User: What is the starting design, and how does it sit on its target?

The target, a DUF3006 domain-containing protein from Eubacteriales: MKQRAIVDRFEGEFIILECDDGKYIKINRANAPAMVGEGMVVWYEDDRILSIDEAETARQEYDLQKRFERLLGRRNLM

The starting nanobody: QVQLVESGGGLVQPGGSLRLSCVDSRSILRRNALNWYRQAPGKERELVAALISRSNRVYADSVKGRFTISRDNAKNTVYLQMRDLKPEDTAVYYCNLYGRRSGELLPWGQGTQVTVSS

Computed backbone of the complex, before any changes:
């Protein structure tokens, strides 16, 4: 059953994923699409990254952008 | 335990440039949204810039067009390139990481002082 995770970082030949439950797993770069990058939401199964979830990646980036824009708006009220 | 280390500050004349650096001492930690803040004497710490993704950055209006946030993944370093500096940019500058899932920041580091003065 494939599962979703976020690419946390790279360590040598390994990609470190943060799972929904907060646990971390390692996947060899050889078992992932070449364009996988930090912060991307991916689908994985066993020891392999199957695909990048571009829509969810964009949605999470939008949420972060809105949060930071709100912080900037608070500064502007001063 | 974990701190980001800021550097690259200094004394510079109005119109000058500086590039600040931020190094994550624990390269194994998450790097979600990278951000820079500043705090002038007697004022609250304010957000200056955030790097959401390779193609998505946000800036405070007061620095837009003059400051650029960027990342060098090979060096585990985040930069704030500051151009056309003004006296009102004088502050201690801090970087931080913002967890995409947790919504939490890391503990603040010591920061790096930027002074813009003739």

Expert: Numbering is sequential along each chain. The binder's Ala33, Asn35, Leu47, Ala50, Ile52 and Tyr98 gather around Phe68 on a target helix. Binder Arg30 lies against target Asp8, and binder Arg101 forms salt bridges with target Glu18 and Asp20. All structures and binding outcomes here are computed, not measured.

User: In CDR1, Arg31 only grazes target Asp8, and Ala33 rests on target Phe68. What does R31S/A33P do?

Expert: Predicted binding is stronger, and this becomes the working design. Ser31 hydrogen-bonds to target Asp8 and Glu18, while Pro33 covers target Leu64 as well as Phe68. A short hydroxyl plausibly suits the acidic strands and a nonpolar ring the helix, but neither edit can be credited alone.

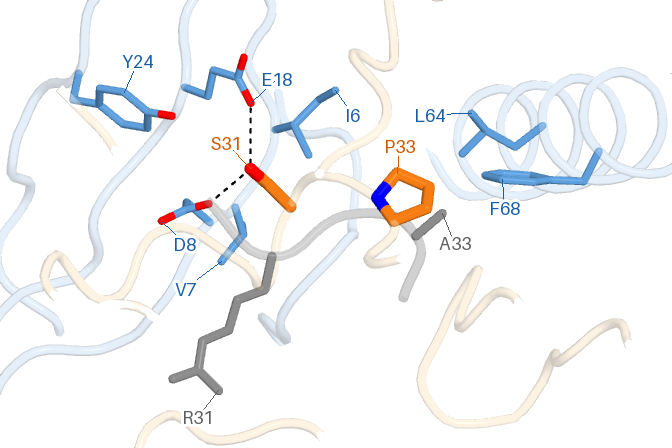
R31S/A33P near target Asp8, Glu18, Leu64 and Phe68, with old side chains gray, new ones orange and target residues blue. Dashes in these pictures mark polar contacts in a single prediction; the text counts only contacts that most of the models share.

User: What about Y98F/R100L in CDR3? Tyr98 lies against target Arg67 and Phe68; Arg100 touches target Leu64 and hydrogen-bonds to Gln60.

Expert: Predicted affinity falls sharply, so the pair is dropped. No reliable binding arrangement emerges. Both edits remove polar groups, which may matter, but their effects cannot be separated here.

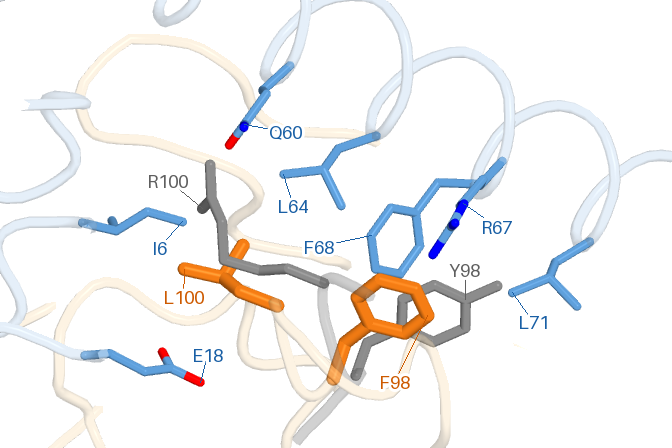
Y98F/R100L overlaid on the working design's pose, near target Gln60, Leu64, Arg67 and Phe68.

User: And S31H/P33W, replacing the serine bonded to target Asp8 and Glu18 and the proline on target Leu64 and Phe68?

Expert: This candidate scores below the working design and is set aside. Its placement is uncertain, though either larger ring could be crowding the interface.

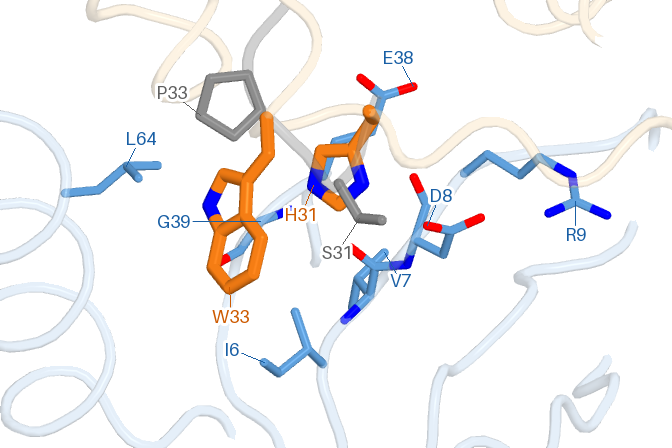
S31H/P33W near target Asp8, Arg9 and Leu64.

User: Val58 in CDR2 touches target Leu72. How does V58L fare?

Expert: Predicted binding is about the same, so valine stays. Leucine contacts target Gln65 and Phe68 instead, apparently an even trade along the helix.

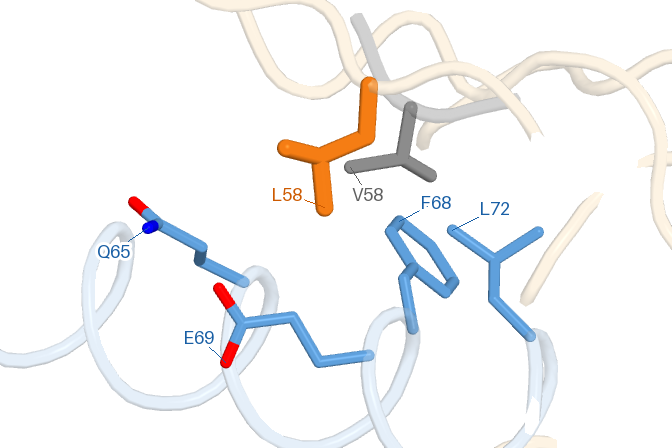
V58L near target Gln65, Phe68 and Leu72.

User: What if P33V replaces the proline on target Leu64 and Phe68?

Expert: It scores level with the working design, which keeps proline. Valine touches the same two residues, suggesting that compact nonpolar bulk matters more than the ring.

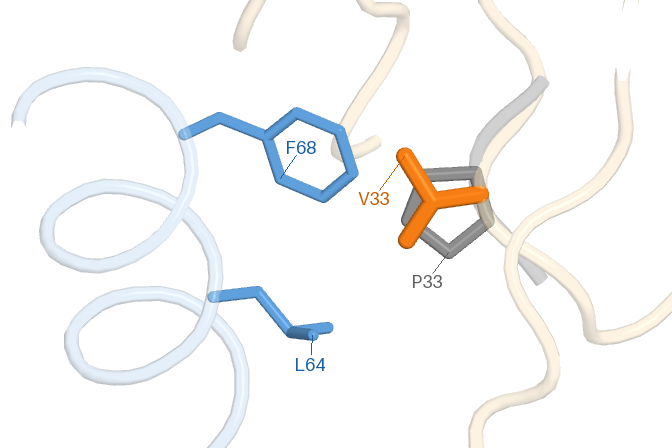
P33V near target Leu64 and Phe68.

User: Ile52 in CDR2 sits against target Leu64, Gln65 and Phe68, and Val58 against Leu72. What comes of I52K/V58W?

Expert: The candidate is expected to be a much weaker binder and is discarded. The prediction cannot place it with confidence. A charge on the hydrophobic patch, tryptophan's bulk, or both may be responsible.

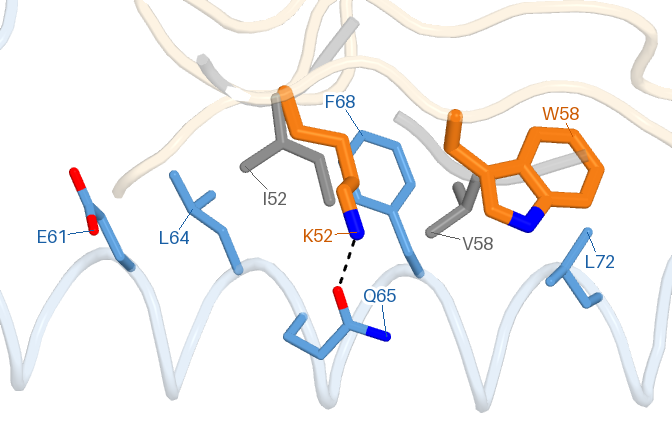
I52K/V58W near target Leu64, Gln65, Phe68 and Leu72.

User: Ser55 in CDR2 has no lasting target contact. What does S55K do?

Expert: Predicted affinity hardly moves, and serine remains. Lysine finds no steady partner either, although binder Arg101 gains a hydrogen bond to the backbone of target Asp20.

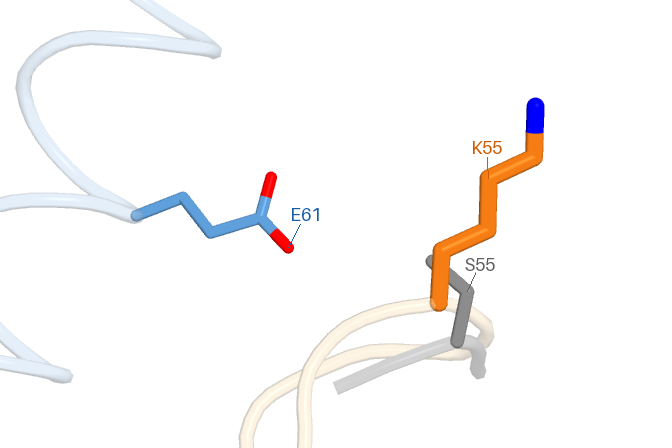
S55K near target Glu61.

User: Leu29 in CDR1 also lacks a steady contact. What about L29S?

Expert: Predicted affinity rises, and Ser29 joins the working design. It hydrogen-bonds to target Asp8, while binder Ser31 loses its bond to target Glu18 and binder Arg101 comes near the like-charged target Arg4. The likely benefit is another hydrogen-bond donor for Asp8, which leucine's side chain cannot supply.

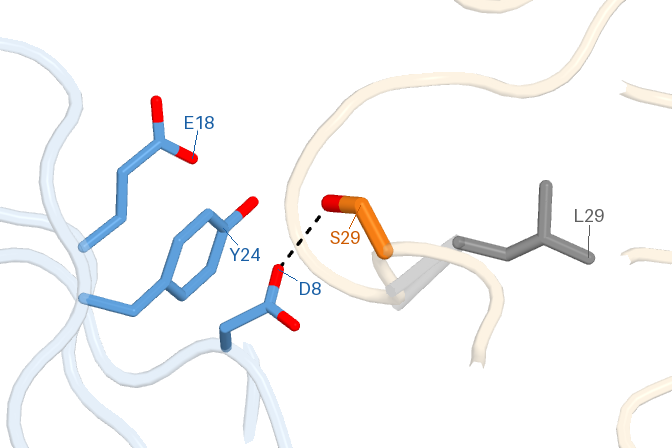
L29S near target Asp8, Glu18 and Tyr24.

User: How does P33V/Y98F compare? Both old residues touch target Leu64 and Phe68, and Tyr98 now both contacts and hydrogen-bonds to target Arg67.

Expert: Predicted binding is essentially unchanged, so neither edit is kept. Both positions retain their packing, but the bond to Arg67 disappears. The tyrosine hydroxyl looks dispensable, although new hydrogen bonds from binder Asn56 and Arg100 could be compensating.

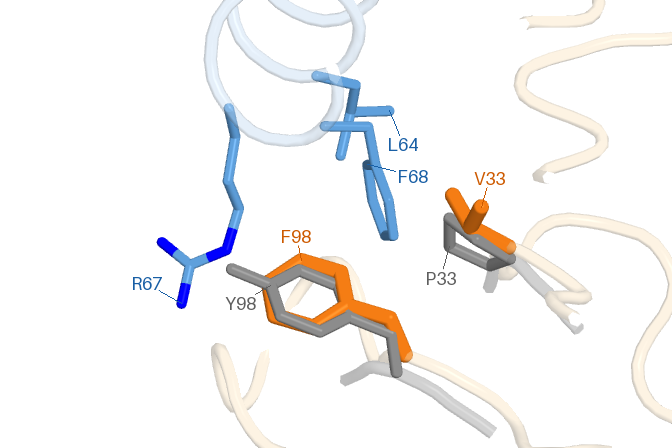
P33V/Y98F near target Leu64, Arg67 and Phe68.

User: Val58 now touches target Phe68 as well as Leu72. What does V58L do in this setting?

Expert: The two designs score alike, and valine is retained. Leucine keeps both contacts and adds target Gln65, so either aliphatic side chain seems adequate.

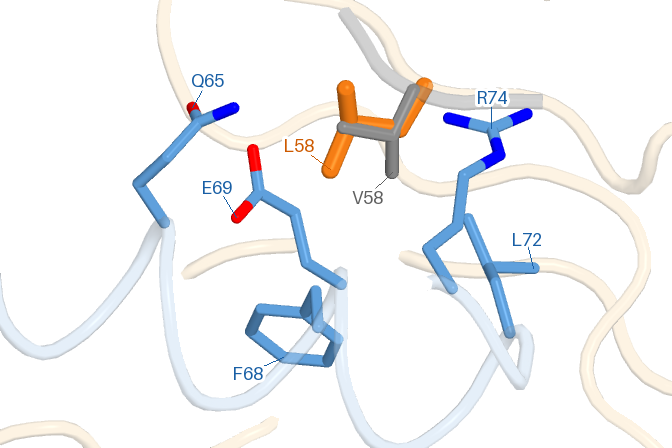
V58L near target Gln65, Phe68 and Leu72.

User: And L105E, at a CDR3 leucine that makes no regular contact with the target?

Expert: Predicted binding is weaker, so leucine stays. Glutamate makes no steady contact either, and binder Tyr98 loses touch with target Leu64. A disturbed loop or repulsion from this acidic target is possible, but the contacts do not establish a cause.

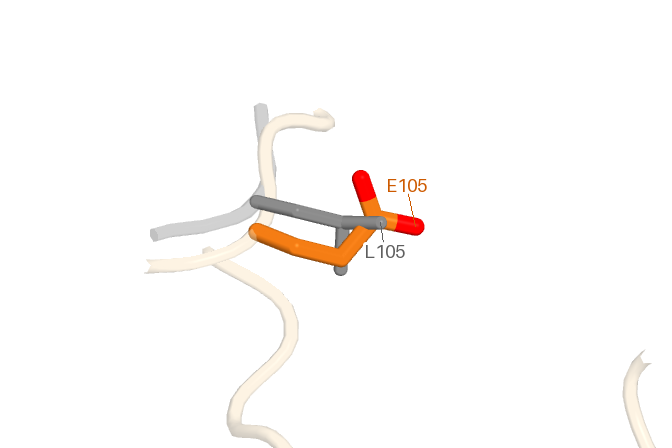
L105E, with no target residue close enough to show.

User: Ala50 in CDR2 meets target Phe68. What happens with A50F?

Expert: This is expected to be a weaker binder, and alanine is kept. Phenylalanine touches target Leu72 as well as Phe68, yet its ring may crowd a patch that neighboring binder residues already cover.

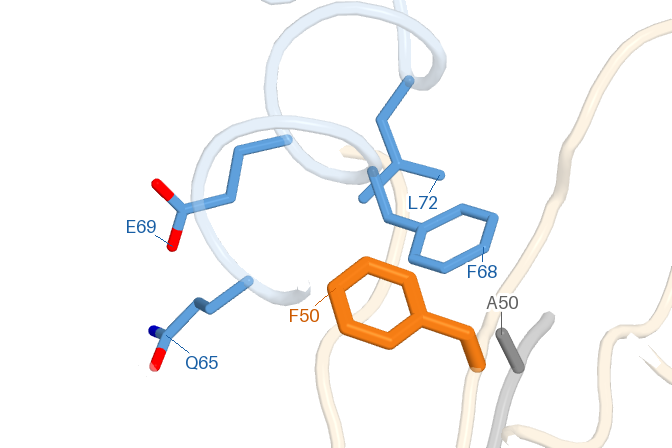
A50F near target Phe68 and Leu72.

User: Gly99 in CDR3 has no stable target contact. How does G99S fare?

Expert: It scores above the working design and is carried forward. Ser99 has no steady contact itself, but binder Arg100 gains a hydrogen bond to the backbone of target Gly39. Binder Arg101 switches its salt bridge from target Asp20 to Glu18, touches Asp21 and leaves Arg4. Serine may steady the loop, though similar shifts appear in candidates with no predicted gain.

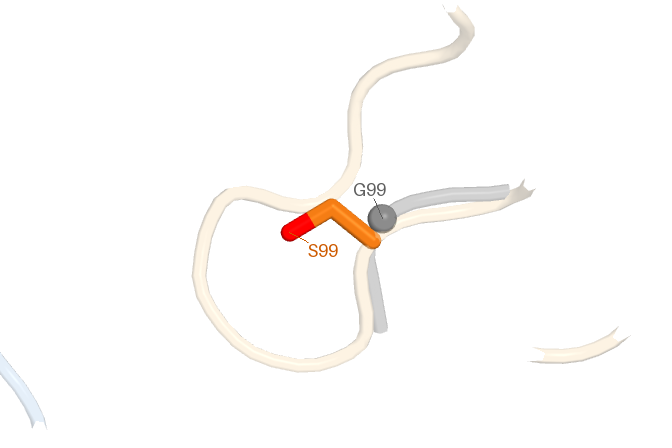
G99S, with no target residue near enough to draw.

User: What about S31Y/R100F? Ser31 bonds to target Asp8; Arg100 lies on target Ile6 and Leu64 and bonds to Gln60 and the Gly39 backbone.

Expert: Predicted binding is far weaker, and the pair is rejected. No dependable pose is found. Bulky aromatics probably cannot reproduce those hydrogen bonds, but either edit could account for the loss.

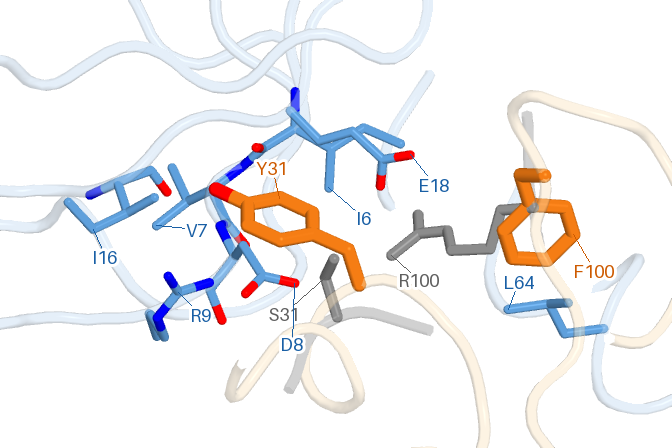
S31Y/R100F overlaid on the working design's pose, near target Ile6, Asp8, Glu18 and Leu64.

User: What does S55G do to that CDR2 serine with no steady partner?

Expert: Predicted affinity holds about level, and serine stays. Like lysine, glycine makes no lasting contact, so this position appears tolerant.

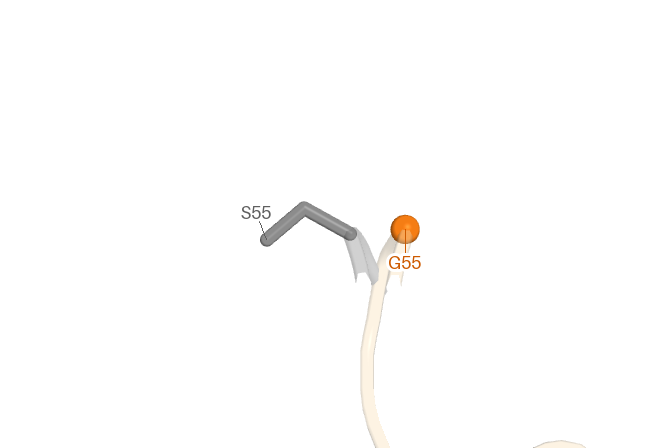
S55G, with no target residue within drawing range.

User: Asn32 in CDR1 hydrogen-bonds to target Glu18. What comes of N32H?

Expert: The candidate scores below the working design, which keeps asparagine. Histidine preserves the bond and presses against Glu18. Despite some new contacts elsewhere, binder Arg100 loses target Gly39, and binder Arg101 loses target Asp21 and Gly22. The ring may be displacing CDR3.

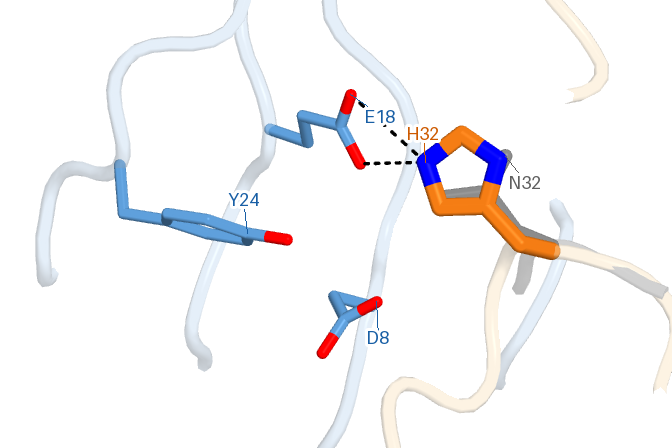
N32H near target Asp8, Glu18 and Tyr24.

User: And R100L alone, replacing the arginine that lies on target Ile6 and Leu64 and bonds to Gln60 and Gly39?

Expert: Predicted affinity falls, so arginine remains. Leucine touches target Ile6, Gln60 and Leu64 but makes neither hydrogen bond. Arginine seems to serve twice, packing with its stem and bonding with its tip. Losing it may also have contributed to the results for Y98F/R100L and S31Y/R100F.

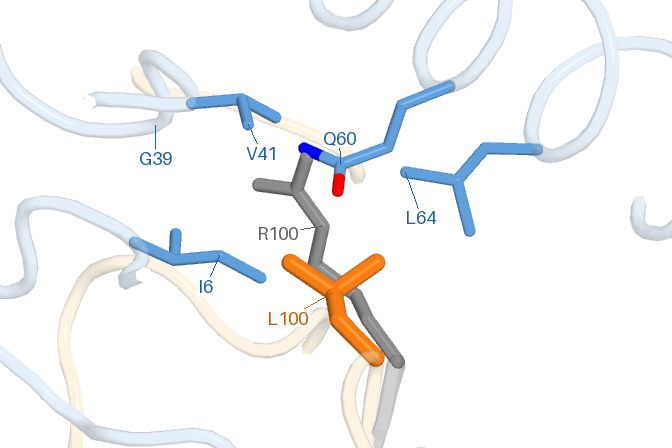
R100L near target Ile6, Gly39, Gln60 and Leu64.

User: Which design comes out best overall?

Expert: The one carrying L29S/R31S/A33P/G99S. It is expected to be a much stronger binder than the start, with moderate confidence in the modelled interface.

Its sequence: QVQLVESGGGLVQPGGSLRLSCVDSRSISRSNPLNWYRQAPGKERELVAALISRSNRVYADSVKGRFTISRDNAKNTVYLQMRDLKPEDTAVYYCNLYSRRSGELLPWGQGTQVTVSS

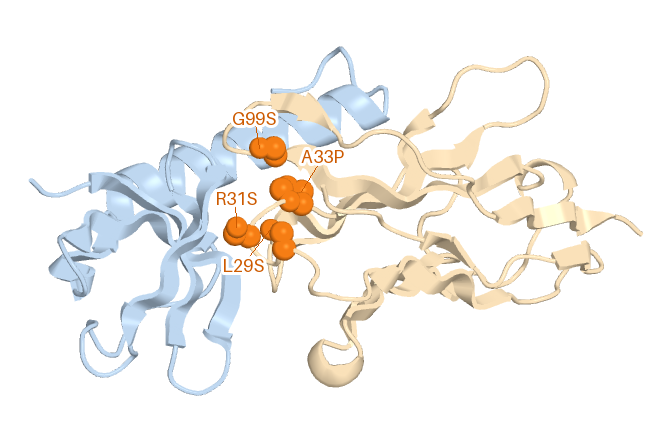
The whole final complex, with the target pale blue, the binder pale orange and side chains that differ from the start as orange spheres.

User: So what does this target want from a binder?

Expert: The predictions favor close nonpolar packing on the target helix at Leu64, Phe68, Leu71 and Leu72. The binder supplies it with proline or valine at 33, Leu47, a small Ala50, Ile52, valine or leucine at 58, and an aromatic ring at 98.

On the target's acidic strands, they favor small hydrogen-bond donors: binder Ser29 and Ser31 for Asp8, and Asn32 for Glu18. In CDR3, they favor Ser99 beside Arg100, which reaches target Gln60 and Gly39, while Arg101 pairs with target Glu18.

They disfavor larger rings at binder positions 32 and 50, leucine at 100 and glutamate at 105. Bulky rings at 31, 33, 58 and 100 and lysine at 52 also look risky, though that evidence comes only from paired edits.